User: The target is 7,8-dihydroneopterin aldolase from Sphingobacteriaceae.

Target sequence: MIKVALHEVKFFAYHGFYPEEQILGNQFLVDAEVGFRSESIGDDEIANTVNYEKLHSILADEMKKPRKLLETLVQEMIVKIRSEFRFLETVKVGIKKLNPPLPGEVKYSLVEITWIKEV

Starting nanobody, numbered sequentially along the chain: EVQLVESGGGLVQPGGSLTLSCAASGSIFGVGPMAWYRQAPGKKRELVAGINDEGKTYYMDSVKGRFTISRDNAKNSVYLQMNSLRAEDTAVYYCAAKIQLSGNPYNWKLYWGQGTLVTVSS

Backbone model:
Amino acid sequence: MIKVALHEVKFFAYHGFYPEEQILGNQFLVDAEVGFRSESIGDDEIANTVNYEKLHSILADEMKKPRKLLETLVQEMIVKIRSEFRFLETVKVGIKKLNPPLPGEVKYSLVEITWIKEV
Amino acid sequence: EVQLVESGGGLVQPGGSLTLSCAASGSIFGVGPMAWYRQAPGKKRELVAGINDEGKTYYMDSVKGRFTISRDNAKNSVYLQMNSLRAEDTAVYYCAAKIQLSGNPYNWKLYWGQGTLVTVSS
């Protein structure tokens, strides 16, 4: 199983349920990890692996579309990643909202979804 | 070194108008969302209006149709046009903005002005 990943990709965005979040925005960190198998990796061709630049563009495009629920955002990212790389066997996307609007000091909240291809 | 400076508060009769202004100054890489809050004596501070860097606006229900928020990005400024003022609008009004001090996304900070008093009274 080959893993390709982007970790701690930084965004400022307007995702959130509350009006203050939707107007004032928050800082986010996105992690995306994809897994696949390929007998053709020895051919040294980009078509046999995941292009980091394309993976990043998917994350960036979805982060531009404000959502009330981070679960919706993460699910859409997974759908788009699977559509772009149909050979994937696993996709894991996590979004951290930094300094969420909670009592006390909370460094971040996390929403993470893992998709695994069924046999 | 980053400062938000409000102006335009004062005494006004019911039905009157005021324009609040707020300018951000100092070493600024970028200004994100800007907002006006208000706090009446004995009450919690509340969000009155906001405007993000894409131009999307928000207004609390009691000010919709009477107040207009706008921004001038060249001047790092936000404005609140307040029309048809009522006694219930009497409060200290605070400018707030999320300001980026450098290209590092972790340098976003929320800044507040010192407040400007609006009094609506006969």

All structures and binding outcomes here come from computed predictions, not measurements.

For the first round, evaluate Y58→L in the nanobody: better binder, worse binder, or equivalent?

Expert: Y58→L is predicted to be equivalent. In CDR2, Y58 rests against the target's helical residues P19 and I23, and leucine keeps both contacts. A smaller hydrophobic side chain seems sufficient here. The starting sequence remains the working design.

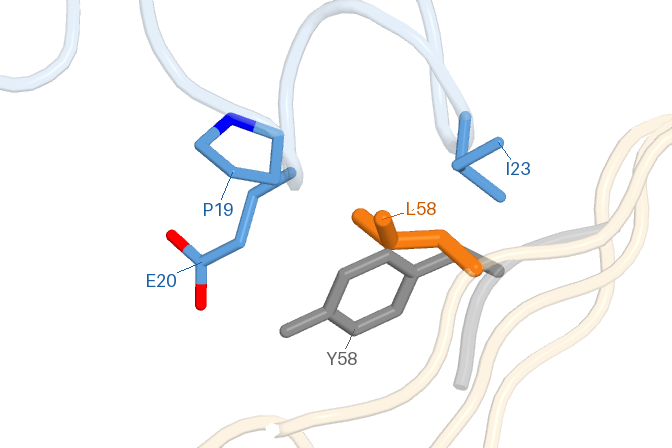
Y58→L beside target P19, E20 and I23, with the old side chain gray, the new one orange and target residues blue. The close-ups each come from a single predicted structure, whose polar contacts are dashed; the text counts only contacts that most of the models share.

User: What does N107→Q do to the interaction with the target?

Expert: Nothing notable; the modelled interaction holds. This CDR3 residue only grazes target Q27 with either amide side chain, so the extra length seems to add little. The mutation is not kept.

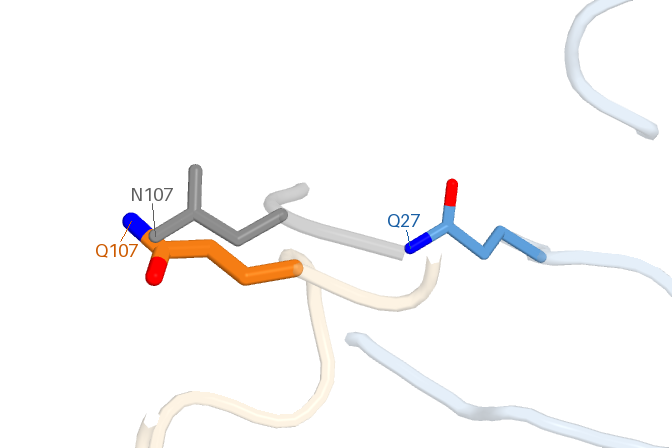
N107→Q near target Q27.

User: Is the interaction likely to be reinforced by P33→A with Y58→W?

Expert: No, it is predicted to be undermined. P33 in CDR1 nestles against target F12, Y14, I23 and L24. Alanine offers less hydrophobic surface, while tryptophan at 58 could crowd the target helix. The variant cannot be placed reliably, so its contacts are unknown, and neither mutation can be blamed alone. Both are dropped.

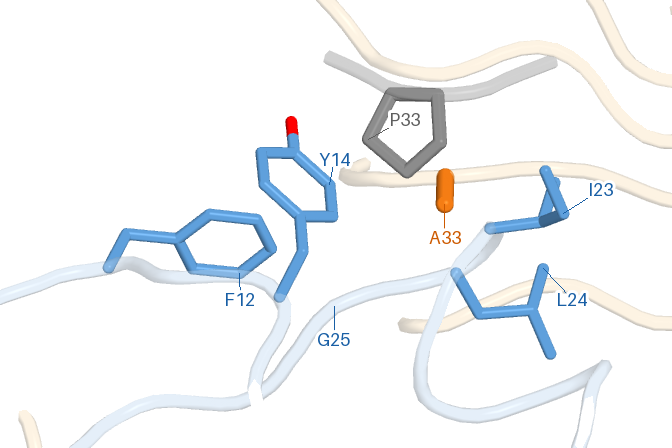
P33→A among target F12, Y14, I23, L24 and G25.

User: Would a variant with G50→D and K56→W bind better or worse than the working design?

Expert: Far worse, by prediction. Both CDR2 positions originally just brush target I23, and the variant has no dependable binding pose. Replacing glycine may force a charge into a tight space, though the tryptophan could also contribute. Neither is kept.

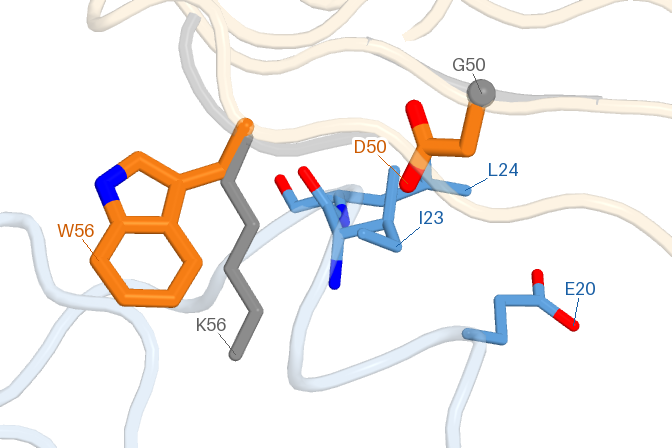
G50→D and K56→W laid onto the earlier design's pose, with target E20, I23 and L24.

User: Does K56→F represent an improvement in binding?

Expert: Yes, a predicted improvement. Phenylalanine, like lysine, makes only glancing contact with target I23, so the contacts do not explain the gain. K56→F enters the working design.

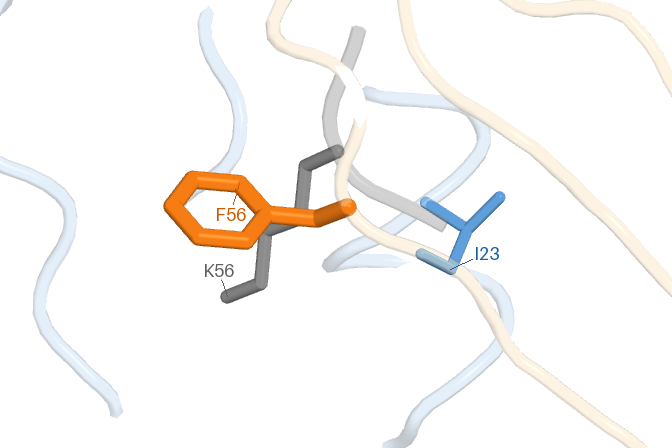
K56→F near target I23.

User: Evaluate G50→K: better binder, worse binder, or equivalent?

Expert: A far worse binder is predicted. G50 lies at the edge of contact with target I23, and with lysine no reliable pose emerges. Variants carrying either charge here fare badly, which suggests a shortage of room or a cost of burying charge. Glycine stays.

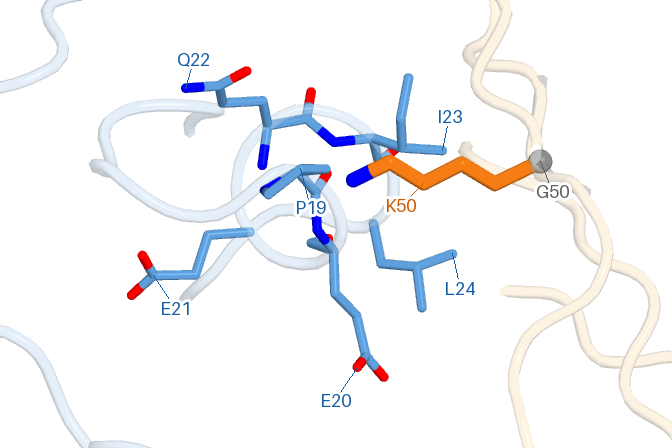
G50→K laid onto the earlier design's pose, with target residues P19 through L24.

User: Say what Y106→W does to the interaction.

Expert: It tightens the predicted interaction. In the working design, Y106 of CDR3 lies against target K10 and F11. Tryptophan keeps those contacts and reaches target Q27, F28, L29 and L98, while its backbone hydrogen-bonds to Q27. The larger ring plausibly covers these strands more fully. Binder F56 also settles against target I23. Y106→W is carried forward.

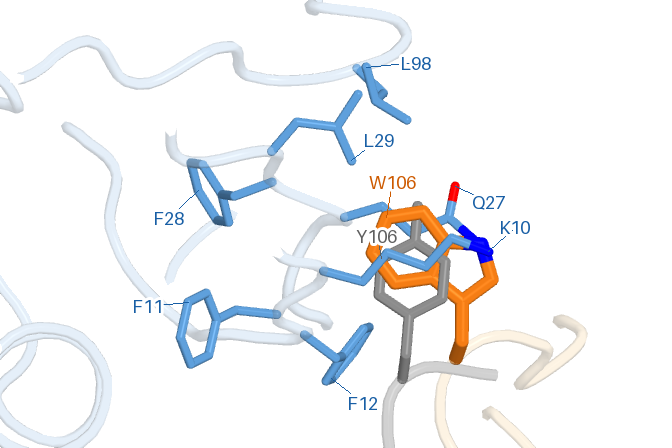
Y106→W with target K10, F11, F12, Q27, F28, L29 and L98.

User: Are F56→K and W108→R together likely to reinforce the interaction?

Expert: Yes, it is predicted to be reinforced. The restored K56 keeps the contact with target I23 and adds a hydrogen bond to target Q22, whose backbone now bonds to binder N52. In CDR3, R108 lies against target F12 as tryptophan does, but also hydrogen-bonds to target Y14.

Both new side chains pair a long hydrocarbon stem with a polar tip, which may suit a surface that mixes hydrophobic and polar groups. This round does not separate their contributions, and both join the working design.

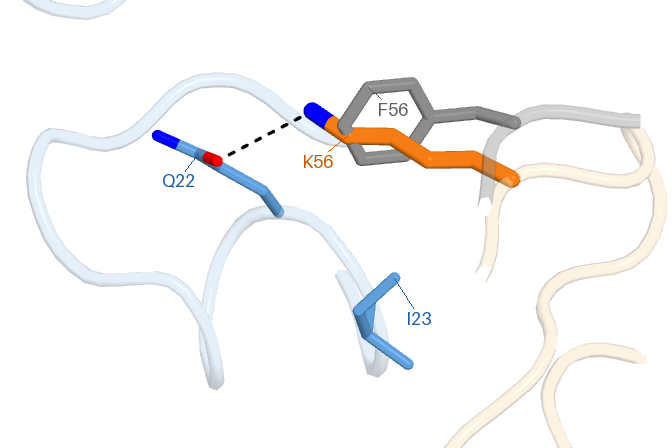
F56→K beside target Q22 and I23.

User: Would E54→D with Y58→L bind better or worse than the working design?

Expert: Worse, according to the prediction. E54 in CDR2 leans on target Y14, whereas the shorter aspartate makes no consistent target contact. L58 still meets target P19 and I23. Since Y58→L is neutral in the starting sequence, lost reach at 54 is the likelier cause, although it is not tested alone. Both are set aside.

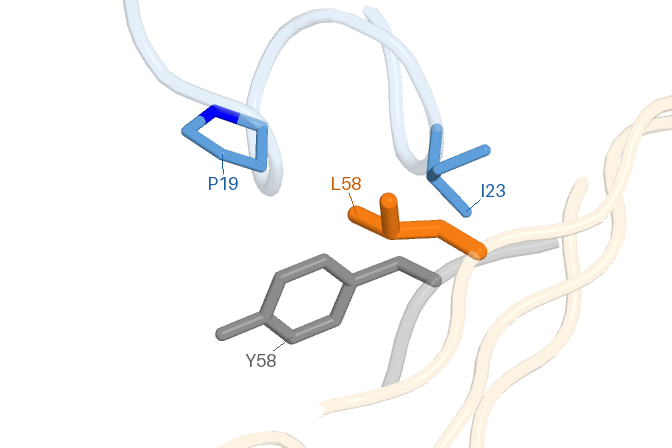
Y58→L beside target P19 and I23.

User: Does P105→S with R108→F represent an improvement?

Expert: No, a predicted regression. Position 105 in CDR3 only skims target F12 as either proline or serine. F108 still sits against F12 but cannot supply the hydrogen bond to target Y14. Binder E54 also loses its contact with Y14, and framework Y37 its hydrogen bond to target E20. Either mutation could contribute, and neither is kept.

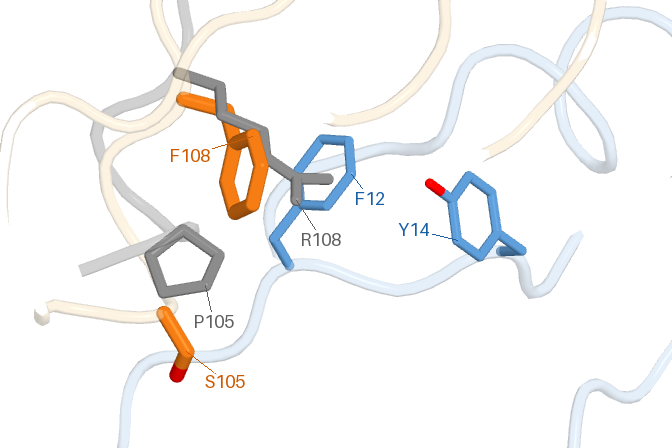
R108→F and P105→S with target F12 and Y14.

User: Evaluate R108→Y alone: better, worse, or equivalent?

Expert: A far worse binder in the prediction. Tyrosine keeps the contact with target F12, but its hydroxyl does not replace arginine's hydrogen bond to target Y14. Binder Y58 gains contact with target E20, while binder Y37 loses its bond to E20, and binder E54 and K98 lose their packing against target Y14 and L24, respectively. Arginine's reach and hydrogen bonding may help seat the wider interface. R108 stays.

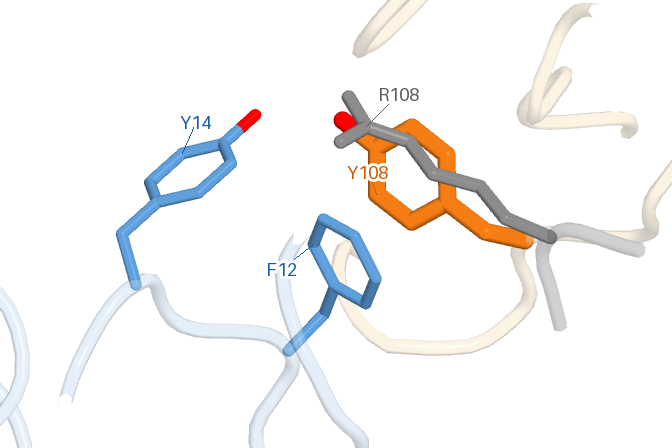
R108→Y with target F12 and Y14.

User: What does P33→F do to the interaction?

Expert: It greatly loosens the predicted interaction. Proline fits against target F12, Y14 and L24, while the phenylalanine variant has no trustworthy pose. Taken with the alanine-containing variant, this suggests that proline's compact shape or rigid backbone matters more than hydrophobicity alone. P33 stays.

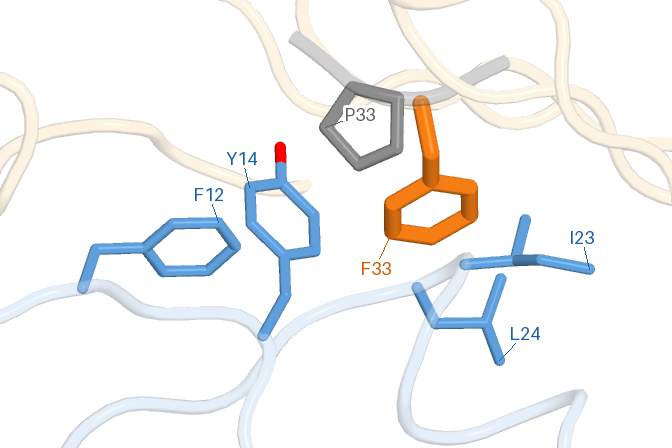
P33→F among target F12, Y14, I23 and L24.

User: Is the interaction likely to be reinforced by K109→R?

Expert: No, it is expected to be left as is. Neither side chain at this CDR3 position engages the target consistently. Binder N52 loses contact with target I23, at no evident cost. The working design is unchanged.

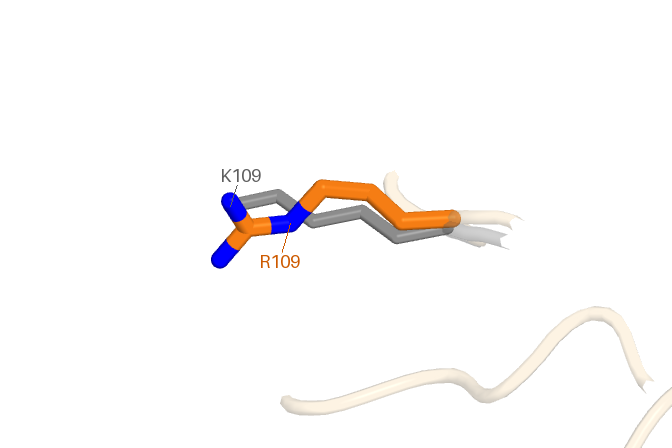
K109→R, with no target residue close enough to be drawn.

User: Would T57→H with R108→H bind better or worse than the working design?

Expert: Worse, as modelled. Position 57 in CDR2 hardly reaches target I23 before or after. H108 keeps the contact with target F12 but lacks the hydrogen bond to target Y14, perhaps because histidine is too short. Binder Y37 and K56 also lose their bonds to target E20 and Q22, and binder K98 its packing against target L24. This resembles the other replacements of R108, though T57→H may share the blame. Both are dropped.

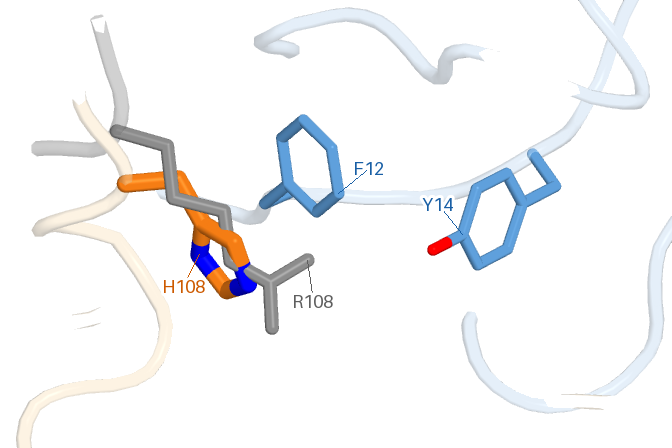
R108→H with target F12 and Y14.

User: Does A35→Y represent an improvement in binding?

Expert: No, a large predicted regression. A35 in CDR1 scarcely meets target L24, whereas tyrosine presses against it and hydrogen-bonds to its backbone. Binder Y58 also gains contact with target E20. However, framework Y37 and L47 lose their hydrogen bond and packing with E20, and binder N52 loses its bond to the backbone of target Q22. The added bulk seems to gain local contacts by displacing others, so A35 stays.

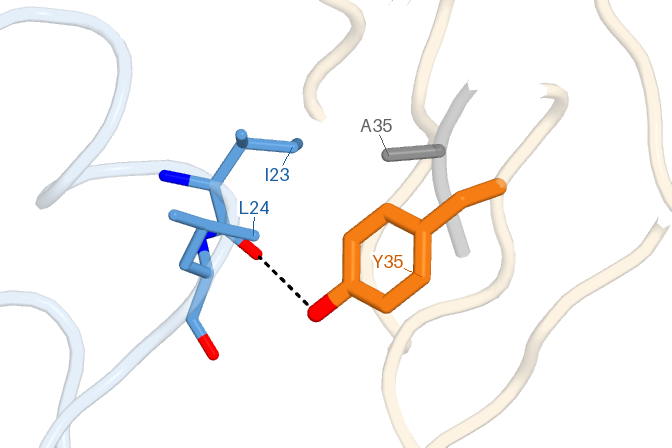
A35→Y beside target I23 and L24.

User: Which design comes out best overall?

Expert: The one carrying Y106→W and W108→R, with position 56 back at its original lysine. It is predicted to bind far better than the start, with moderate confidence in the modelled interface.

Final sequence: EVQLVESGGGLVQPGGSLTLSCAASGSIFGVGPMAWYRQAPGKKRELVAGINDEGKTYYMDSVKGRFTISRDNAKNSVYLQMNSLRAEDTAVYYCAAKIQLSGNPWNRKLYWGQGTLVTVSS

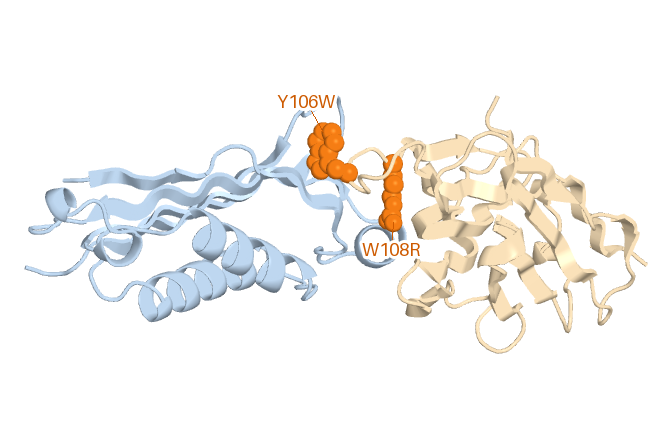
The whole final complex, with the target pale blue, the binder pale orange and the side chains from Y106→W and W108→R as orange spheres.

User: What does this target want from a binder?

Expert: The predictions favor a broad aromatic side chain at binder 106, where tryptophan spans target K10, F11, Q27 and L98. At 108 they favor arginine, which both rests on target F12 and hydrogen-bonds to Y14. Binder K98 completes the CDR3 contacts, lying against target F12 and L24 and bonding to the backbone of L24 and G25.

Around target Y14, the favored design has a compact P33 and polar N52, D53 and E54. Along the target helix, framework Y37 and L47 engage E20, binder N52 and K56 hydrogen-bond to Q22, and a hydrophobic side chain at binder 58 covers P19 and I23.

The predictions argue against bulky rings at binder 33 and 35, charged side chains in place of G50, aromatic replacements for R108 and, less certainly, shortening E54. Conservative mutations at 107 and 109 make little difference. Added bulk appears to help where it covers more of the target without disturbing the surrounding hydrogen bonds.